Side-chain chemistry of a minibinder against a Stappiaceae solute-binding protein

A protein surface that mixes charged, polar and hydrocarbon side chains poses a problem of bookkeeping: a binder gains by shielding nonpolar groups from water, but pays for each polar group it buries without a partner. The target here, a solute-binding protein family 3/N-terminal domain-containing protein from Stappiaceae, presented such a surface across helices, strands and loops. All structures and binding effects described here were predicted by computation, and none was measured in a laboratory.

Target sequence: MRAGFWNVVSTAFIVLCLLNPSANAEPEEITLVTQSFAPLQWDNEGAPDGYVTAFLLAAAERVNQTVPVTISGYEFLPWKRAMLTAETVPNVMFFSLSRTPEREDKFYWLGEVSPYGQYFYQLSSEPEIAVDSIEELRDLDIKIGVQDGSNLHAYLNKIGFEGSSNVVPITDYHQGIEMLFLGRIDLLPLTGFLAEASACKQGYDGRQLKQVVFVEALAKPLWAVFSKGTDQELVAAFQGAMEDLRAEGFLDAQIQEHQANWQTLACGALTAGK

Starting minibinder, 72 residues: SKKKIYRVYAAKNEKGKYDIRITVVDADHPDPDNPANAATIMRDKNLTLDEVEKLAKGYAEADSDDDDKDEF

Folding the sequences together gives this model.
């Protein structure tokens, strides 16, 4: 309880220990580089936005409490330039990329920043399709639109859909969305964070899309990385801060908020102004 | 989407390595070659010559129409 006197004496000893000359380390300067891709990260009229942006900025703030760091730049570049920059320029954080064997040795991998995978979608106005696995779809009298030559097409063939009348080849997902809303197919695989906005941008009510089953075998979370020229203490600090923020539910909360806002913007604009 | 022009500038530093500056300007700007009209998007220090050459070559090669493709 001795706030007046004893805090001063104890604070003086603690303050003197804390005031011992420490090397005033200049903050490491890092540049954030990525493609603009809402709702993950995007250039909102000159202000960086999106849930990956929010997550990485929060991580940098937490890292800065223990390892001095500052974000000296945040640039939206076309994909090829963003990746090239991260492969060649030190102290670059590049994010929202798949982790593949080809890329494994090109970067320091920090942590996952987004789910990335497809759900089979139906229209909510149609009779509910309820399955526990993709294989069960073979036993139903339904049509699944699948992009010809895609990894999903190959996977479906592997698990027993080869030659099946269930599979309807499509050229691209623009055509697939049209076919789904016209009732020519019953299911269409779409990326979870893109599905509703993609339909709305085509002039369909994307809010009618209902997830049926996730394609877990092909799910590939997106990551953030540092360029190889980045200090390992900083890499480890970001790995830890990102893991902690994910465990606290921060990333999940940002995903939900930003995804809902983006879908509202995309669908409201298209239905109102189209 | 609007086409953009990217430029990579490099200058040798006292350590014998290279400091870089990357700029951007809209391709339809009335005077796109005037440095005063370009925005600096990145500065960095102490790149090797091989890194600078790879960066500059790759930026020149990425001037194509692939800017509208989304990848992960």
């Amino acid at each position: 309880m001795r706030a007046g006197f004893w805090n001063v004496v104890s604070t003086a000893f603690i303050v003197l220990c804390l005031l011992n000359p420490s090397a005033n380390a200049e903050p490491e300067e890092i540049t954030l580089v990525t493609q603009s891709f809402a709702p993950l990260q995007w250039d909102n009229e000159g202000a960086p936005d999106g849930y990956v942006t929010a997550f990485l900025l929060a991580a940098a703030e937490r890292v800065n409490q223990t390892v001095p760091v500052t974000i000296s730049g945040y640039e939206f570049l076309p994909w090829k330039r963003a990746m090239l920059t991260a492969e060649t320029v030190p102290n670059v954080m590049f994010f929202s990329l798949s982790r593949t064997p080809e890329r494994e040795d090109k970067f320091y991998w920090l942590g996952e920043v987004s789910p990335y995978g497809q759900y089979f979608y139906q229209l909510s106005s149609e009779p509910e399709i309820a399955v526990d696995s993709i294989e069960e779809l073979r036993d139903l009298d339904i049509k699944i639109g699948v992009q010809d030559g895609s990894n999903l097409h190959a996977y479906l063939n592997k698990i027993g859909f080869e030659g099946s009348s269930n599979v309807v080849p499509i050229t691209d997902y623009h055509q697939g969305i049209e076919m789904l809303f016209l009732g020519r197919i019953d299911l269409l695989p779409l990326t979870g964070f893109l599905a509703e906005a993609s339909a709305c941008k085509q002039g369909y009510d994307g809010r009618q899309l209902k997830q049926v089953v996730f394609v877990e075998a092909l799910a590939k979370p997106l990551w953030a990385v540092f360029s190889k020229g980045t200090d390992q203490e900083l890499v480890a600090a970001f790995q830890g801060a990102m893991e902690d923020l994910r465990a606290e539910g921060f990333l999940d909360a940002q995903i939900q908020e930003h995804q809902a806002n983006w879908q509202t913007l995309a669908c409201g604009a298209l239905t109102a102004g189209k | 989407s609007k086409k953009k022009i990217y430029r990579v500038y490099a200058a040798k530093n006292e350590k014998g390595k290279y400091d870089i500056r990357i700029t951007v300007v809209d391709a339809d700007h009335p005077d796109p070659d005037n440095p005063a009209n370009a925005a600096t998007i990145m500065r960095d220090k102490n790149l090797t010559l091989d890194e600078v050459e790879k960066l500059a070559k790759g930026y020149a090669e990425a001037d194509s129409d692939d800017d509208d493709k989304d990848e992960f």

In the starting model, the binder's helix lay against the target helix carrying Arg81, Leu84 and Thr85. Its third strand reached target Thr31, Glu75, Val89 and Pro90, while its acidic C-terminal tail ran from target Arg81 toward Phe37 and Tyr116. Each mutant was made from the current lead, meaning the best design so far, and was judged against it.

1. Tyr59Phe removed the hydroxyl from a residue of the binder's helix that packed against target Arg81 and Leu84, hydrogen-bonded to Thr85 and shared a backbone hydrogen bond with Arg81. The modelled interface was essentially unchanged, and the starting design remained the current lead. The mutant could not be placed reliably on the target, so the fate of those contacts was uncertain.

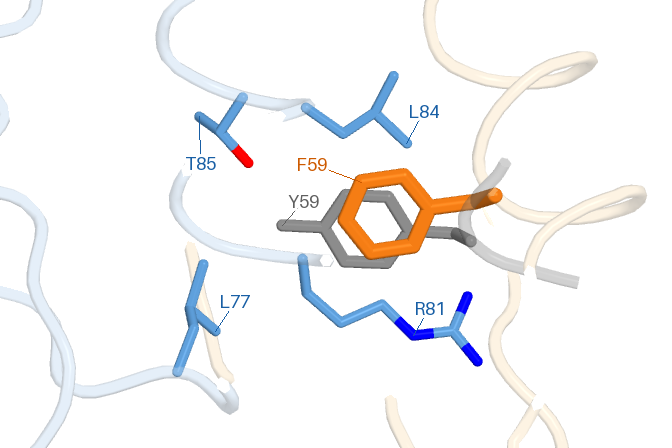
Tyr59Phe, with the old side chain in gray, the new one in orange, and target Leu77, Arg81, Leu84 and Thr85 in blue. Dashes in these pictures mark polar contacts in a single prediction; only those that persist from model to model count as bonds in the text.

2. Asp50Glu lengthened an acidic side chain on the binder's helix that had no consistent contact with the target. The modelled interface neither improved nor deteriorated, and Asp50 stayed. Glutamate found no stable partner either, and a substitution that preserved the charge outside the contact surface probably had little to act on.

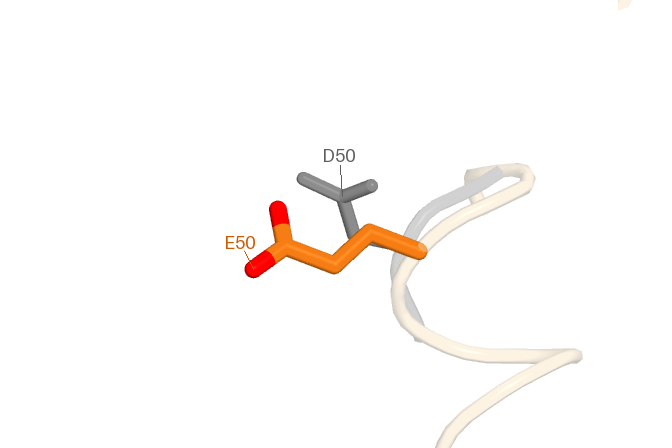
Asp50Glu, with no target residue near enough to be drawn.

3. Tyr59Trp put a larger ring in place of the tyrosine that met target Arg81, Leu84 and Thr85. The modelled interface held level, so tyrosine was retained. Tryptophan kept the same packing and hydrogen-bond partners and also reached target Leu77. However, binder Tyr6 lost its own contact with Leu77, and binder Lys54 lost both its packing against target Leu84 and its salt bridge to Glu87. The gain and the losses may have cancelled.

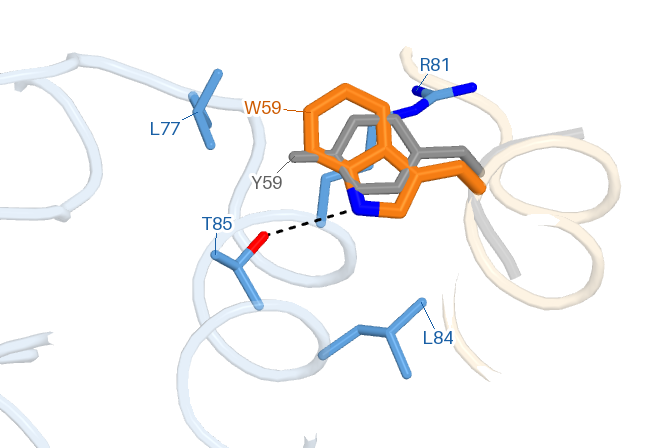
Tyr59Trp beside target Leu77, Arg81, Leu84 and Thr85.

4. Leu55Glu placed a carboxylate on the binder's helix, where leucine had rested against target Leu84 and Val89. The modelled interface deteriorated, and the substitution was dropped. No dependable binding geometry emerged, but the old neighbours suggested a reason: a charge between hydrocarbon side chains would give up water and receive no hydrogen bond in return.

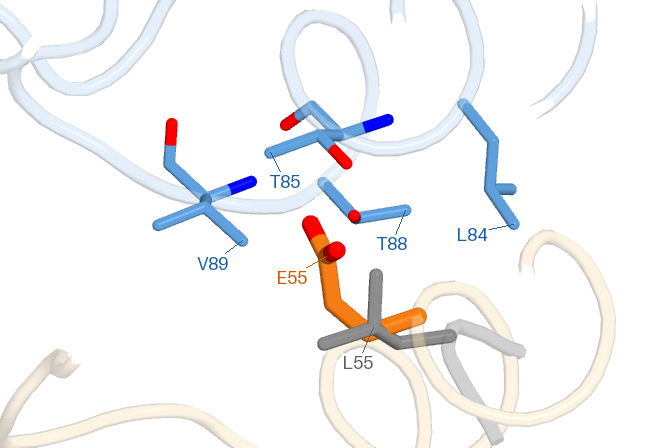
Leu55Glu, overlaid on the earlier design's pose, with target Leu84, Thr85, Thr88 and Val89.

5. Gly58Trp added a bulky ring at a helix position where the binder only grazed target Leu84. This mutant's modelled interface deteriorated, leaving the current lead in place. Its position on the target was too uncertain for contacts to be read. Glycine lets helices approach closely, so the indole may have needed more room than was available.

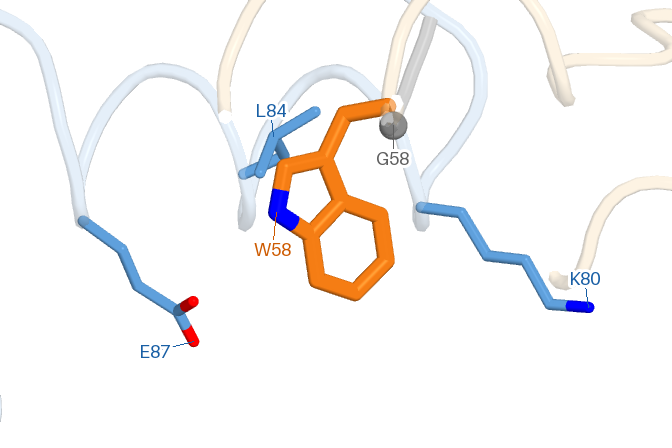
Gly58Trp, overlaid on the earlier design's pose, with target Lys80, Leu84 and Glu87.

6. Gly58Ser gave the same binder position, at the edge of target Leu84, a small polar side chain. Again the modelled interface deteriorated, with no trustworthy placement, and glycine was kept. Since small and large replacements both fared worse, the position may have had little room for any side chain, although an unpartnered hydroxyl beside leucine could also have contributed here.

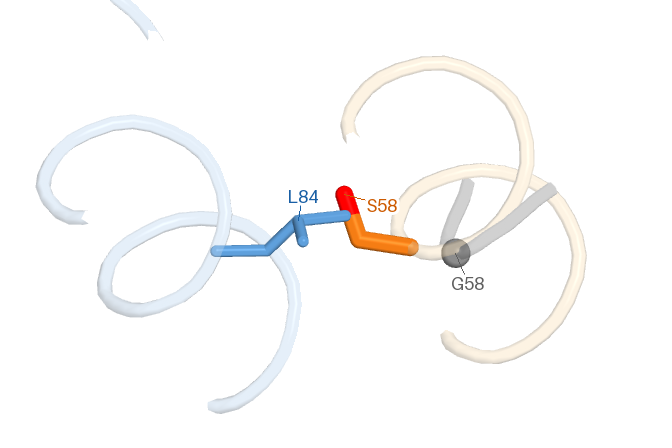
Gly58Ser, overlaid on the earlier design's pose, with target Leu84.

7. Phe72Val shrank the binder's last residue, which packed against target Phe37, Tyr116 and Leu222 and made a backbone hydrogen bond to Arg103. There was no appreciable change in the modelled interface, and Phe72 stayed. Valine lost the Phe37 contact but preserved the rest, suggesting that a smaller nonpolar group and the backbone could do most of this position's work.

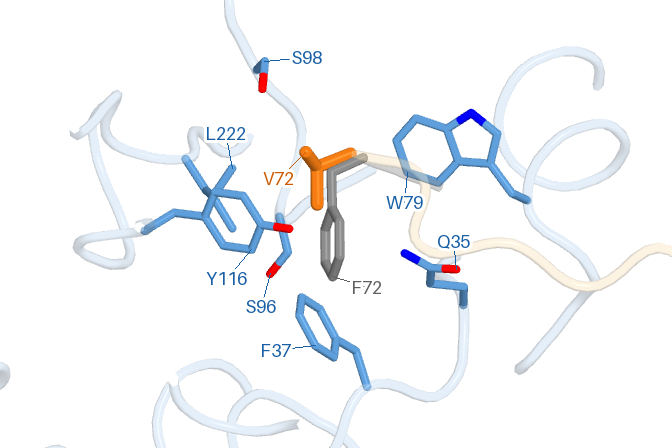
Phe72Val among target residues including Phe37, Trp79, Tyr116 and Leu222.

8. Met42Leu exchanged a flexible side chain for a branched one on the binder's third strand, where methionine lay against target Thr31, Thr85 and Val89. The modelled interface improved, and this mutant became the current lead. The binder shifted, leaving leucine in only light contact with target Thr31, Val33, Thr85, Val89 and Val92. Such glancing contacts did not explain the gain, though the shorter side chain may have let the binder settle more favorably as a whole.

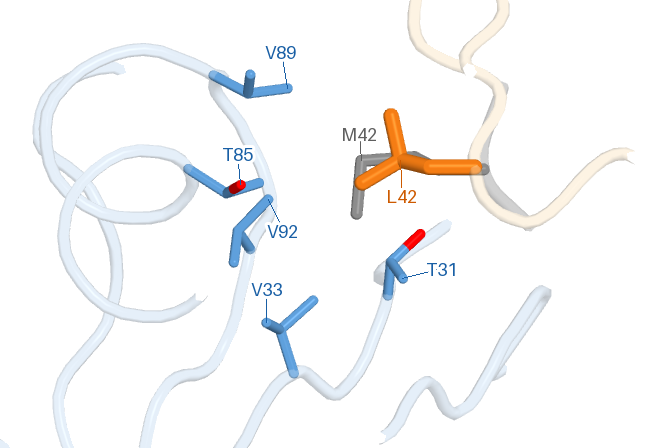
Met42Leu, with the old binder overlaid on the new pose, near target Thr31, Val33, Thr85, Val89 and Val92.

9. Ala10Val enlarged a residue on the binder's first strand that made no lasting contact with the target. The modelled interface deteriorated, so alanine was retained. The mutant had no well-defined bound arrangement, and contacts offered no explanation. An indirect effect on the binder's own packing was one possibility.

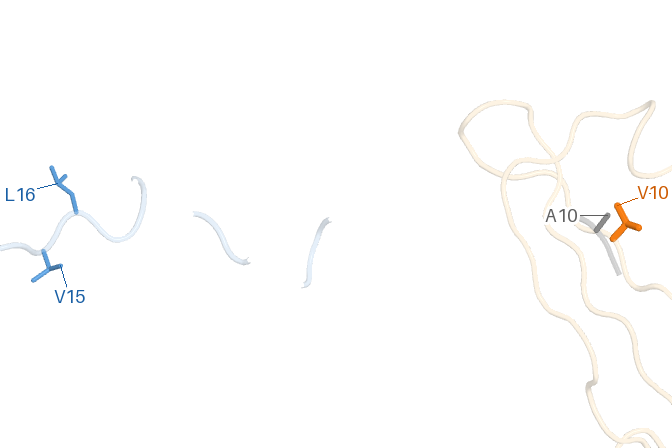
Ala10Val with target Val15 and Leu16.

10. Ile41Val trimmed a carbon from a third-strand residue that leaned on target Glu75. The modelled interface came out about even, and the substitution was not carried forward. In a shifted pose, valine touched both Glu75 and Leu77 of the target, while binder Leu47 parted from target Pro90. Packing seemed to have been redistributed with no net benefit.

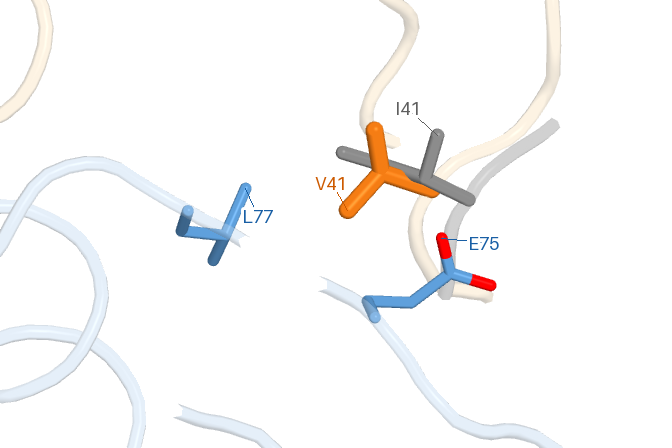
Ile41Val next to target Glu75 and Leu77.

11. Asp70Ile replaced an acidic residue in the binder's tail, lying against target Phe37, with a branched hydrocarbon. The modelled interface improved greatly, making Met42Leu/Asp70Ile the current lead. Isoleucine packed against target Gln35 as well as Phe37, and binder Asp66 gained contact with target Lys80. Meanwhile binder Ala62 lost its packing against target Arg81, and binder Glu71 its hydrogen bond to target Trp79. The likely reason for the gain was that isoleucine could cover an aromatic surface without the cost of stripping water from a carboxylate.

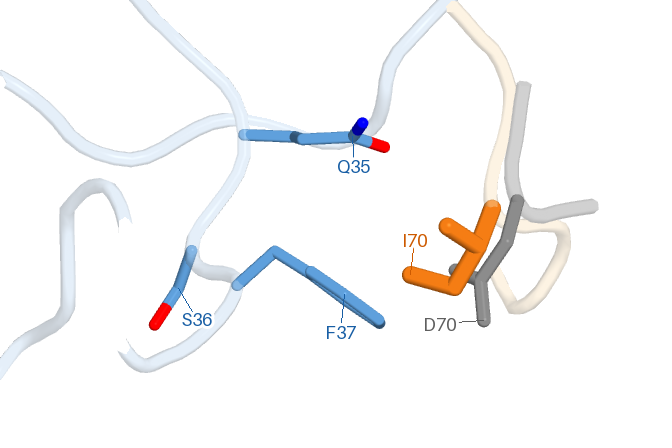
Asp70Ile alongside target Gln35, Ser36 and Phe37.

12. Ile20Glu introduced a charge on the binder's second strand, where isoleucine touched target Val89. The modelled interface deteriorated sharply, and Ile20 stayed. No reliable pose was available to show why. Valine offers a carboxylate no partner, and losing a strand-favoring hydrophobic residue may also have unsettled the binder's fold.

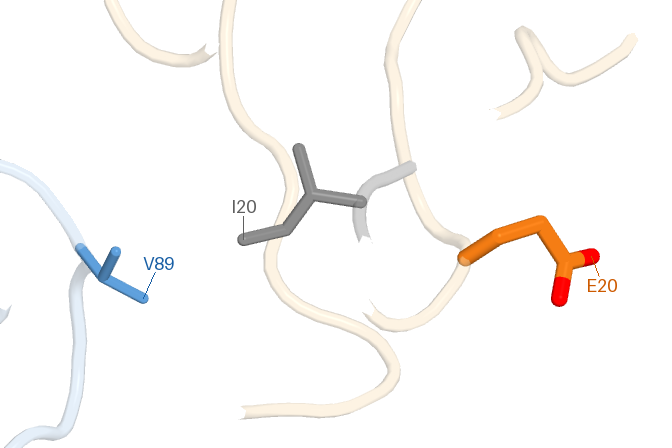
Ile20Glu, overlaid on the earlier design's pose, with target Val89.

13. Asp44Leu swapped a carboxylate for a hydrocarbon of similar shape on the binder's third strand, at a position touching target Val89. A large improvement in the modelled interface followed, and Met42Leu/Asp44Leu/Asp70Ile became the current lead. The binder moved, and leucine packed against target Thr31 and Val89. Binder Tyr6 gained a hydrogen bond to target Arg81 but left Pro78, and binder Ile41 reached target Leu77. Binder Leu47 switched from target Pro90 to Val89, which binder Ile20 no longer touched. Leucine probably suited this largely nonpolar patch better than a charge did, though the rearranged contacts may have contributed.

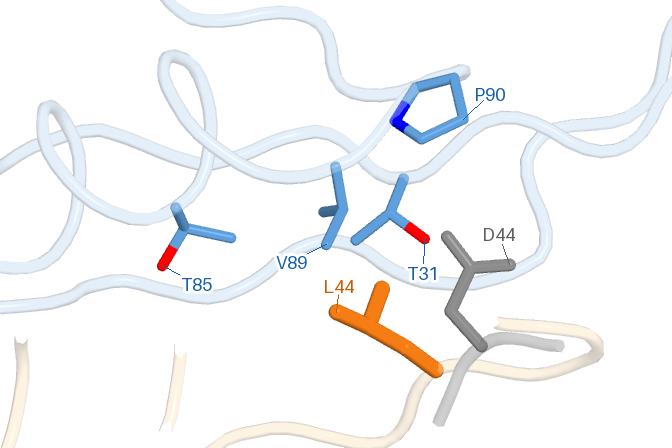
Asp44Leu with target Thr31, Thr85, Val89 and Pro90.

14. Leu44Phe put an aromatic ring where the binder's leucine met target Thr31 and Val89. The modelled interface was about as good as before, so leucine remained. As the pose shifted, phenylalanine kept those partners and added target Thr85 and Val92. Other contacts were traded: binder Tyr6 regained target Pro78 but lost its hydrogen bond to Arg81, and binder Ile41 moved from target Leu77 to Glu75. Binder Lys54 reached target Thr88, while binder Leu55 left target Thr85. Nonpolar character appeared to matter more at position 44 than extra size.

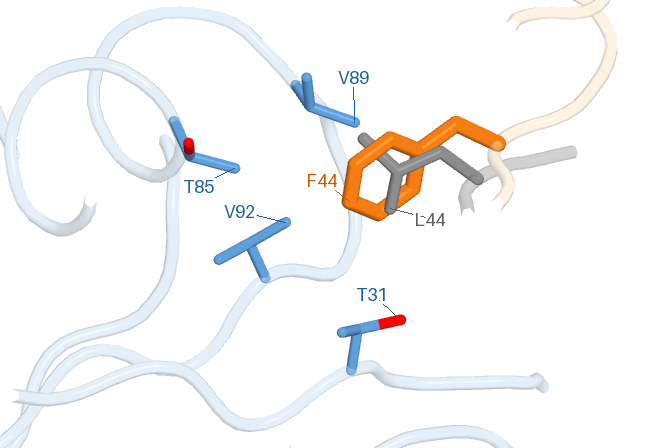
Leu44Phe with target Thr31, Thr85, Val89 and Val92.

15. Glu71Phe replaced an acidic tail residue that packed against target Trp79 and made a backbone hydrogen bond to Gln35. The modelled interface showed no net change, and the current lead stood. In a shifted pose, phenylalanine kept those contacts, adding a backbone hydrogen bond to target Trp79 and packing against Lys80. Neighbouring binder Phe72 lost contact with target Phe193, which may have offset the additions.

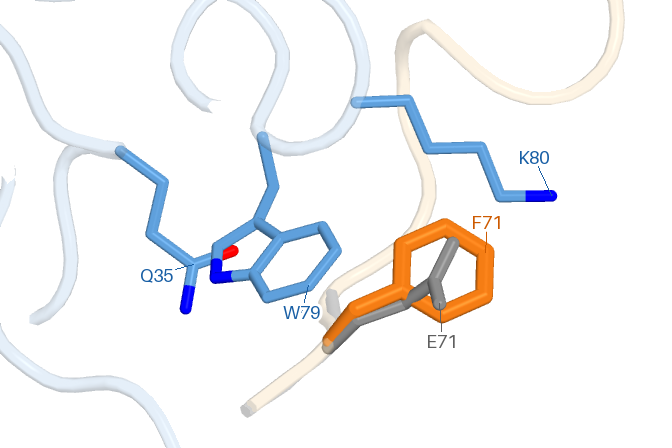
Glu71Phe beside target Gln35, Trp79 and Lys80.

The best design overall was Met42Leu/Asp44Leu/Asp70Ile, from mutant 13. Its modelled interface was greatly improved over the starting one and was predicted with confidence.

Final sequence: SKKKIYRVYAAKNEKGKYDIRITVVDADHPDPDNPANAATILRLKNLTLDEVEKLAKGYAEADSDDDDKIEF

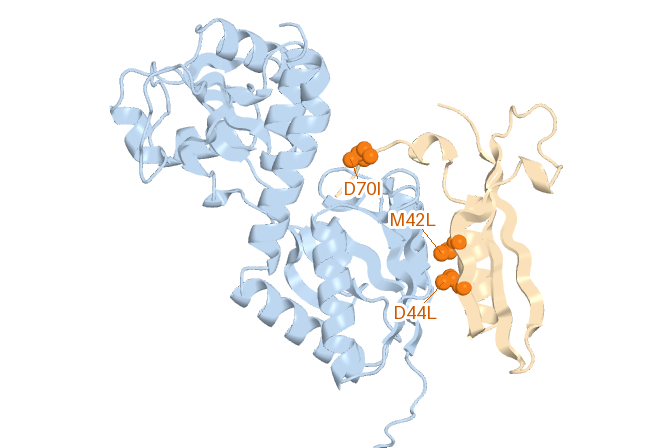
The whole final complex, with the target in pale blue, the binder in pale orange, and the side chains from Met42Leu/Asp44Leu/Asp70Ile as orange spheres.

What the predictions favored most was hydrocarbon on the binder opposite nonpolar surface on the target. The large gains came from replacing aspartate with isoleucine at binder position 70, against target Phe37, and with leucine at position 44, against target Thr31 and Val89, where phenylalanine served about equally. Leucine was also preferred to methionine at binder position 42. Removing an acid was not enough in itself, since phenylalanine at position 71 brought no predicted gain.

Around these positions, the final model held binder Tyr59 against target Arg81, Leu84 and Thr85, and binder Phe72 among target Phe37, Tyr116, Phe193 and Leu222. Other aromatic rings were tolerated at 59, as was valine at 72. Backbone hydrogen bonds tied the binder's tail to target Gln35 and Arg103. Binder Lys45, Asp66 and Asp67 formed salt bridges with target Glu29, Lys80 and Arg81 respectively, although no mutant tested their worth.

The predictions disfavored glutamate in place of binder Ile20 or Leu55, serine or tryptophan in place of Gly58, and valine in place of Ala10. They favored a binder that kept positions 10 and 58 small, kept 20, 42, 44, 55 and 70 nonpolar, and held its carboxylates away from target Phe37, Leu84 and Val89.